# Mutating a minibinder against a Bacteroidota nuclease domain protein

The target is the Phage-Barnase-EndoU-ColicinE5/D-RelE like nuclease 3 domain-containing protein from Bacteroidota.

Target sequence: MKRKCKKIISTKDGTRAIYIDDENSAEILEYINRDDRHKKKFKFITDLILGKFKNTDLYDKEDIDDSCKDVTVMKFFKGQENDRIYCKEVKSDKGVFVVVAGILHTRKKSQKNSSKEKSLITKLGKYDYEV

Starting binder sequence: NEEEKNKVKITKEGLKEFIKALGKLIAKKKEIMKEFGFTEKEYKAYAQFKLFKILLANFNEKSVEEALKLISKNFKISLKDLRKEFKEKIKELN

This is the structural model for those sequences.
């Protein structure tokens, strides 16, 4: 059974879109709407993704092994809270480039990937989204 | 002549918009960084993004080079990288 998600942003020409994981949507939506700073950060990160602007400080690959080659990460507040939203890049049947915001992970330490973080990345890598 | 005057007018209007946006980004750097929770590198990316959108909408090839030099100087971004990224964006429009 494919995992469900819903579109929250798309380009005007419909070629690129941001989706959100249905099961985790309440937690992710609370985070990105928590205050103006979170809203503005999310807006800029998604503007870069939708406009094909590359910036690994804000949005980067998180392909820790072959099972996670389509897993990426939105990075919030580097040098501060250091929160992350792990995402999955998916191409729809109609050829739309989709980024699914899948799992929120709030970090208290700027450490290399812990076993918990690797578990979340692997879990997301196994999700098969219906886009 | 009239065709050259029309080309200069379109370029002047785009340049005016670019210079106004550049001035706002320089003057409001600290405020914008606090509003978005940006690092210095992230603010540079933000400034480039905002200014590229103006350039893509308004400029011919020659005025774009001068604008890219201003971006490079004021935000300390590699001119080589700016040229490459802008060329890629122009290809997407074609």

All structures and outcomes described here are computed, not measured by experiment.

## The end of helix 1 and the faces of helices 2 and 4

The first design mutates binder Glu35 to Asp and Phe36 to Thr in helix 1. The glutamate forms a salt bridge with target Lys40, and the ring rests against the same lysine. On assessment, the binder is predicted to underperform the starting design, which remains the current lead. It cannot be placed reliably on the target; perhaps the shorter side chains reach Lys40 less well.

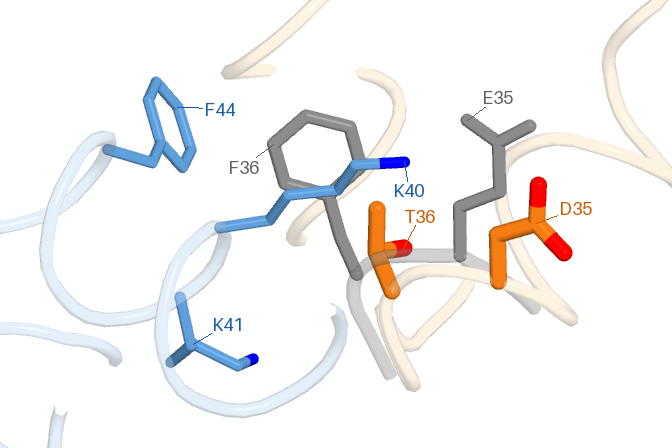
Binder Glu35 to Asp and Phe36 to Thr, with old side chains gray, new ones orange, and target Lys40, Lys41 and Phe44 blue. Throughout, dashed lines are the polar contacts of just the one model drawn; some don't hold up in repeat predictions, and the text doesn't count them.

Next come binder Tyr46 to Val in helix 2 and Glu92 to Lys in helix 4, replacing residues that touch target Phe44 and Lys52, respectively. Against the current lead, the pair is predicted to leave a far poorer binder. No dependable complex emerges. Valine gives up an aromatic contact and lysine brings like charges together, so either could be responsible.

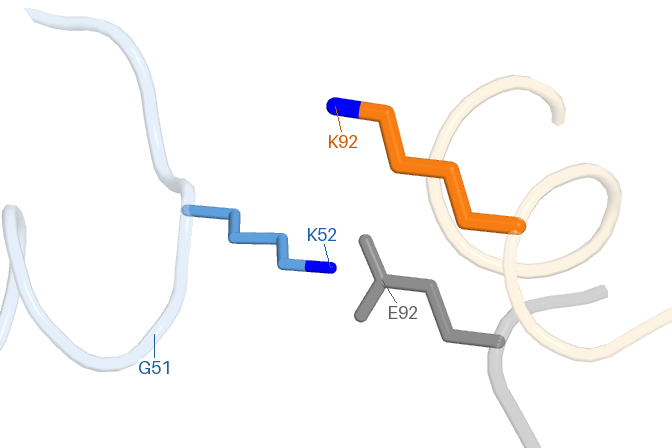
Binder Glu92 to Lys beside target Gly51 and Lys52.

Another design combines binder Phe36 to Ala, Asn60 to Asp and Lys89 to Gln. Phe36 leans on target Lys40, loop residue Asn60 has no steady target contact, and Lys89 hydrogen-bonds to the backbone of target Gly51 and Lys52 while lying against Phe53. The triple mutant is expected to bind more avidly, and becomes the current lead. Ala36 only grazes target Arg37, Lys40, Lys41 and Phe77, Asp60 still lacks a target partner, and Gln89 keeps the Lys52 and Phe53 contacts. A more negative binder may suit this lysine-rich surface, though no single mutation can take the credit.

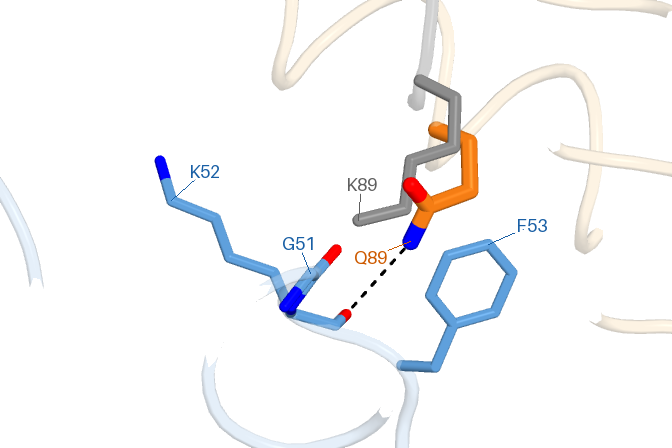
Binder Lys89 to Gln beside target Gly51, Lys52 and Phe53.

On that background, binder Ala36 to Phe is paired with Phe52 to Met. The alanine skims the patch around target Lys40, and Phe52 meets target Phe53. Carrying both, the binder is predicted to be weaker than the current lead. Phe36 regains target Lys40 and makes a backbone hydrogen bond to target Lys41, while binder Met52 and Glu85 both touch Phe53. These contacts do not explain the decline, although methionine may be a poor substitute for ring-to-ring packing.

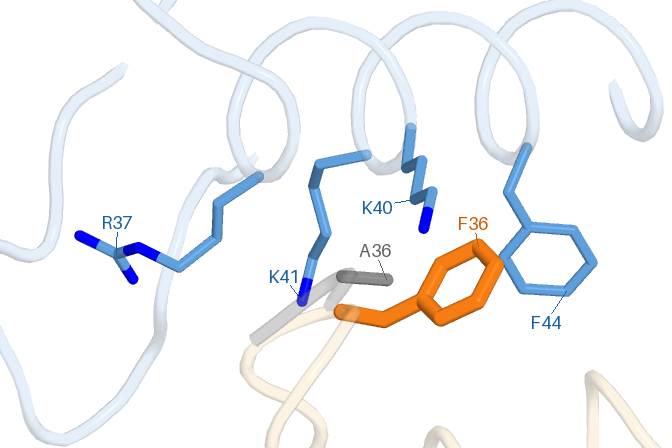
Binder Ala36 to Phe among target Arg37, Lys40, Lys41 and Phe44.

## Around target Phe44 and Lys52

Binder Phe38 to Trp alters a loop residue lying against target Lys41 and Phe44. It comes with Glu92 to Val, at a position that now both touches target Lys52 and forms a salt bridge with it. In the modelling, this design falls far short of the current lead. Its placement is uncertain, but the larger ring may crowd the loop, and valine cannot keep the charge pair.

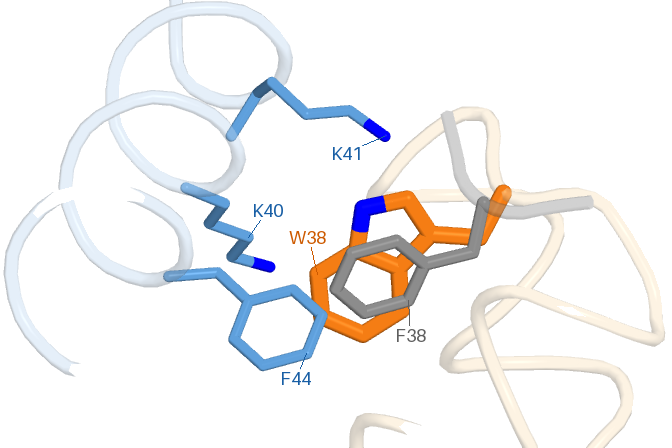
Binder Phe38 to Trp beside target Lys40, Lys41 and Phe44.

In binder helix 2, Ala45 to Trp and Tyr46 to Trp change neighbours: the alanine brushes target Phe44 and Asn55, and the tyrosine sits against Phe44. Relative to the current lead, these mutations are predicted to make a much poorer binder. There is no trustworthy binding geometry, and I suspect that adjacent tryptophans are too bulky for this face.

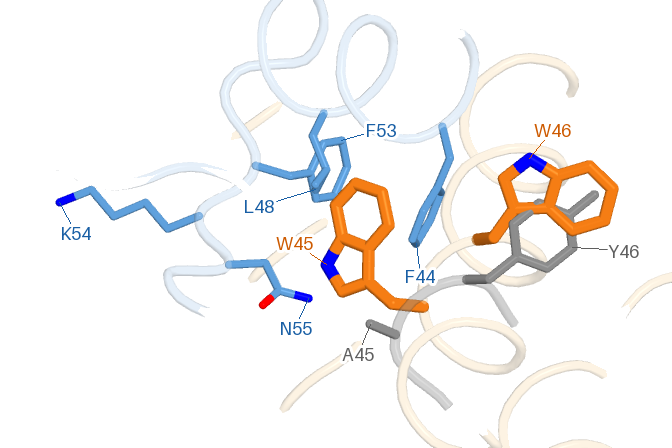
Binder Ala45 to Trp and Tyr46 to Trp facing target Phe44, Leu48, Phe53 and Asn55.

Binder Asp60 to Asn and Gln89 to Lys restore two starting residues. Asp60 has no lasting target partner, while Gln89 engages the backbone of target Lys52 and rests on Phe53. This mutant is expected to bind less avidly than the current lead. Asn60 gains no contact, and Lys89 keeps the glutamine's partners and adds the backbone of target Gly51, so lost contacts are not the explanation. Asp60 and Gln89 evidently help as a pair, plausibly through charge.

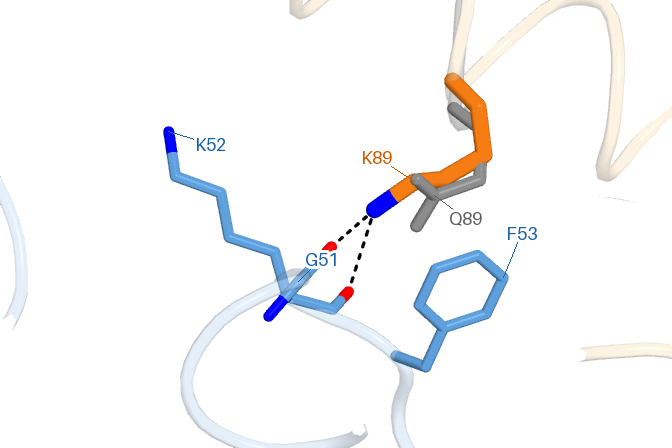
Binder Gln89 to Lys beside target Gly51, Lys52 and Phe53.

Binder Ala36 to Phe now comes with Ala67 to Leu in helix 3. Ala36 has only glancing contacts around target Lys40, and Ala67 has no steady ones. With these mutations, the binder is predicted to be stronger and becomes the current lead. Phe36 settles against target Lys40 and Phe44, while Leu67 stays off the interface and might improve the binder's own packing. Since Ala36 to Phe also appears in a losing design, the ring alone cannot be credited.

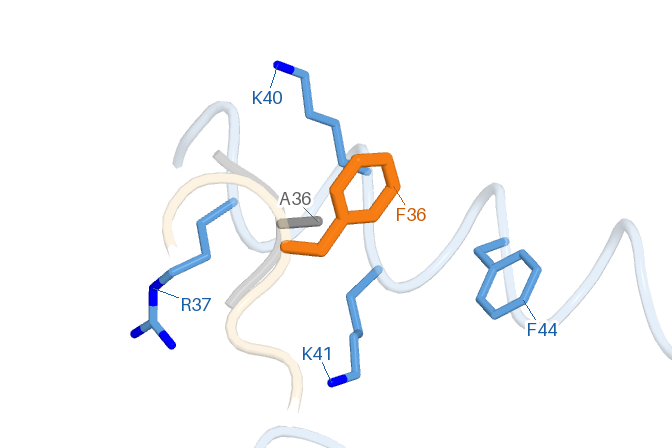
Binder Ala36 to Phe with target Arg37, Lys40, Lys41 and Phe44.

## Helix 2 and its flanks

The next design takes binder Glu42 to Asn and Phe49 to Leu. Glu42 forms a salt bridge with target Lys41 and touches Leu58; Phe49 nestles among target Phe44, Asp47, Leu48 and Phe53. Assessed computationally, the binder greatly underperforms the current lead. No reliable arrangement is found. Asparagine lacks the charge, and leucine probably covers the largely hydrophobic patch less fully.

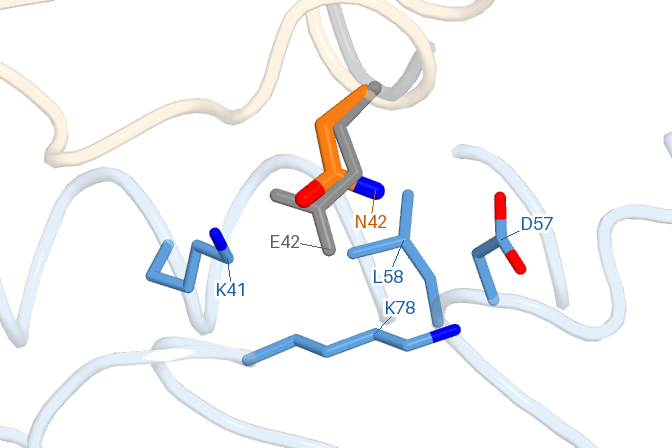
Binder Glu42 to Asn, overlaid on the earlier design's pose, with target Lys41, Asp57, Leu58 and Lys78.

Binder Glu35 to Trp and Tyr46 to Phe change the salt-bridge partner of target Lys40 and a ring against target Phe44. Compared with the current lead, the predicted result is a far poorer binder. Without a credible complex, I cannot separate the added bulk at position 35 from the missing hydroxyl at 46.

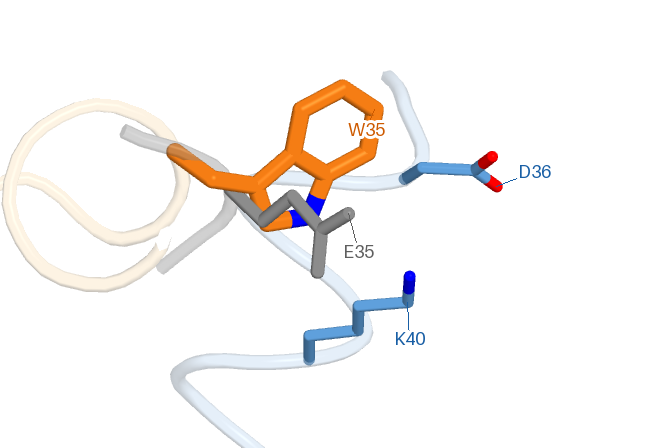
Binder Glu35 to Trp near target Asp36 and Lys40.

In binder helix 4, Glu85 to Ala accompanies Glu92 to Ile. Glu85 just reaches target Phe53, and Glu92 pairs with target Lys52. The double mutant is expected to hold the target less tightly than the current lead. Ala85 has no steady contact, and Ile92 touches Lys52 without a salt bridge. Removing negative charge while gaining no new partner may be the cost.

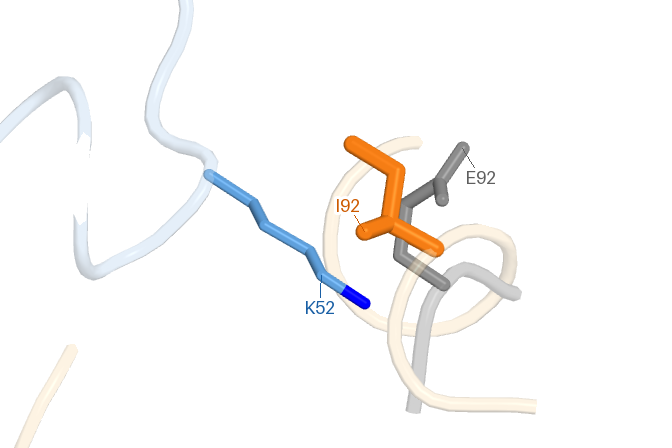
Binder Glu92 to Ile beside target Lys52, with the old binder overlaid on the new pose.

Binder Gly37 to Gln and Phe49 to Tyr follow. The loop glycine makes a backbone hydrogen bond to target Lys41, and Phe49 occupies the patch around target Leu48. Carrying this pair, the binder is predicted to be much weaker than the current lead. It finds no convincing position. The loop may need glycine's backbone freedom, or the patch may not accommodate a hydroxyl.

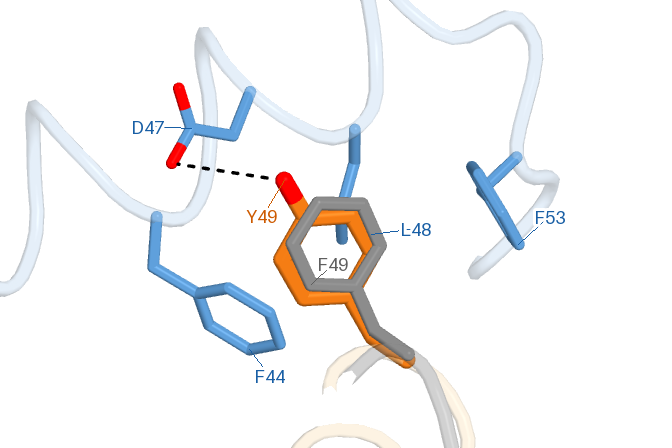
Binder Phe49 to Tyr among target Phe44, Asp47, Leu48 and Phe53.

Binder Lys34 to Asp is then combined with Glu42 to Asn. Lys34 lightly touches target Arg37, while Glu42 engages target Lys41 and Leu58. As modelled, the design performs far below the current lead, with no well-defined complex. Both designs containing Asn42 fare very poorly, which suggests that the Lys41 salt bridge matters, though neither isolates it.

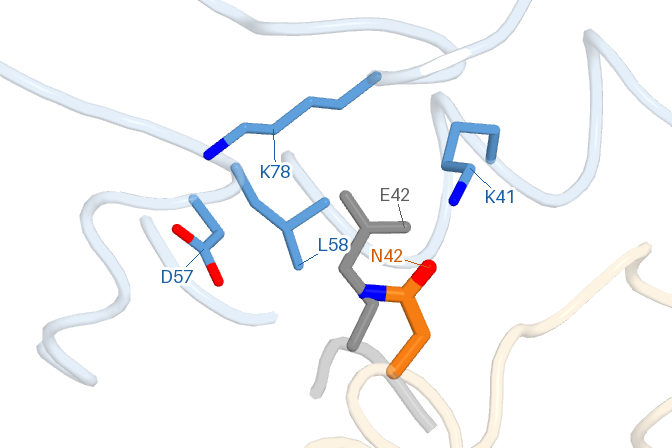
Binder Glu42 to Asn near target Lys41, Asp57, Leu58 and Lys78.

## Across the site from target Lys40 to Lys52

Binder Glu35 to Lys and Phe36 to Thr replace the acid paired with target Lys40 and the ring spanning Lys40 and Phe44. Against the current lead, they are predicted to give a poorer binder. Lys35 merely brushes target Asp36 and Arg37, Thr36 retains only Lys40, and binder Gly37 loses its hydrogen bond to target Lys41. Charge reversal and a smaller side chain may together loosen this corner.

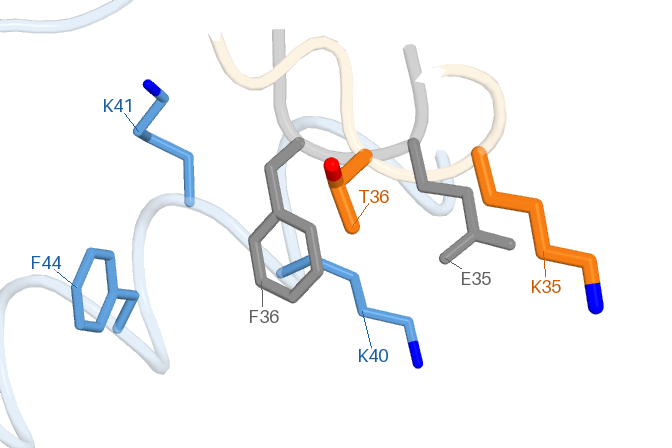
Binder Glu35 to Lys and Phe36 to Thr beside target Lys40, Lys41 and Phe44.

Binder Ala45 to Leu and Tyr46 to Ile revisit the alanine near target Phe44 and Asn55 and the tyrosine against Phe44. This mutant is expected to bind far less avidly than the current lead. Leu45 contacts target Phe44, Phe53 and Asn55, and Ile46 still meets Phe44. However, the binder loses the Glu35 salt bridge, the Gly37 hydrogen bond and Phe36's contact with target Phe44. Reshaping helix 2's surface may lever helix 1 and its loop away.

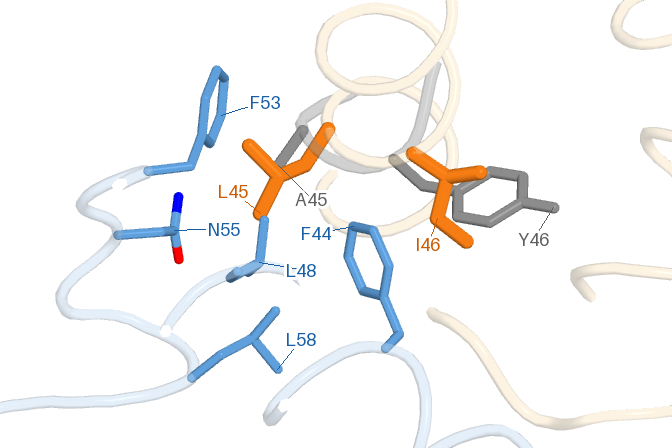
Binder Ala45 to Leu and Tyr46 to Ile facing target Phe44, Leu48, Phe53, Asn55 and Leu58.

Binder Glu35 to Gln and Glu92 to Phe replace the acids that form salt bridges with target Lys40 and Lys52. With both mutations, the binder is predicted to be stronger and becomes the current lead. Gln35 only skims target Arg37 and Lys40, and binder Phe36 loses target Phe44, but Phe92 lies against target Arg16, Gly51 and Lys52. The ring's broader packing may outweigh the lost salt bridges, although Gln35 could also contribute.

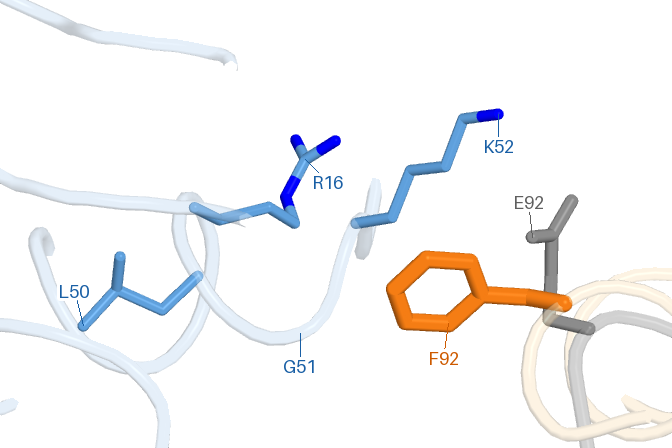
Binder Glu92 to Phe beside target Arg16, Leu50, Gly51 and Lys52.

## The whole interface

That design is the best overall and is predicted to bind far better than the start. It carries Glu35 to Gln, Asn60 to Asp, Ala67 to Leu, Lys89 to Gln and Glu92 to Phe, and its interface is modelled with confidence.

Final binder sequence: NEEEKNKVKITKEGLKEFIKALGKLIAKKKEIMKQFGFTEKEYKAYAQFKLFKILLANFDEKSVEELLKLISKNFKISLKDLRKEFKEQIKFLN

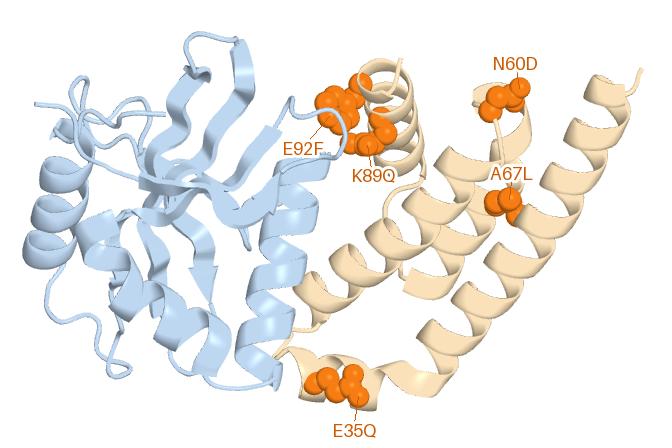
The final complex, with the target pale blue, the binder pale orange and side chains that differ from the start as orange spheres.

The predictions favor an aromatic centre, with binder Phe38, Tyr46, Phe49 and Phe52 covering target Phe44, Leu48 and Phe53. Beside it, binder Glu42 pairs with target Lys41, and binder Lys41 with target Asp57. Binder Phe36 rests on target Lys40 and joins Gly37 in backbone hydrogen bonding to target Lys41, while binder Thr39 meets target Lys78. On helix 4, they favor a neutral hydrogen-bonding side chain at 89 and an aromatic ring at 92, with Gln35, Asp60 and Leu67 carried elsewhere in the binder.

Because every design changes several residues, cautions about single positions remain inferences. The predictions argue against losing the acid at binder position 42, enlarging Gly37, Phe38 or Ala45, or replacing the rings at 46, 49 and 52, even conservatively. The salt bridges from positions 35 and 92 appear expendable, but here only in the design where an aromatic ring brings new packing in exchange.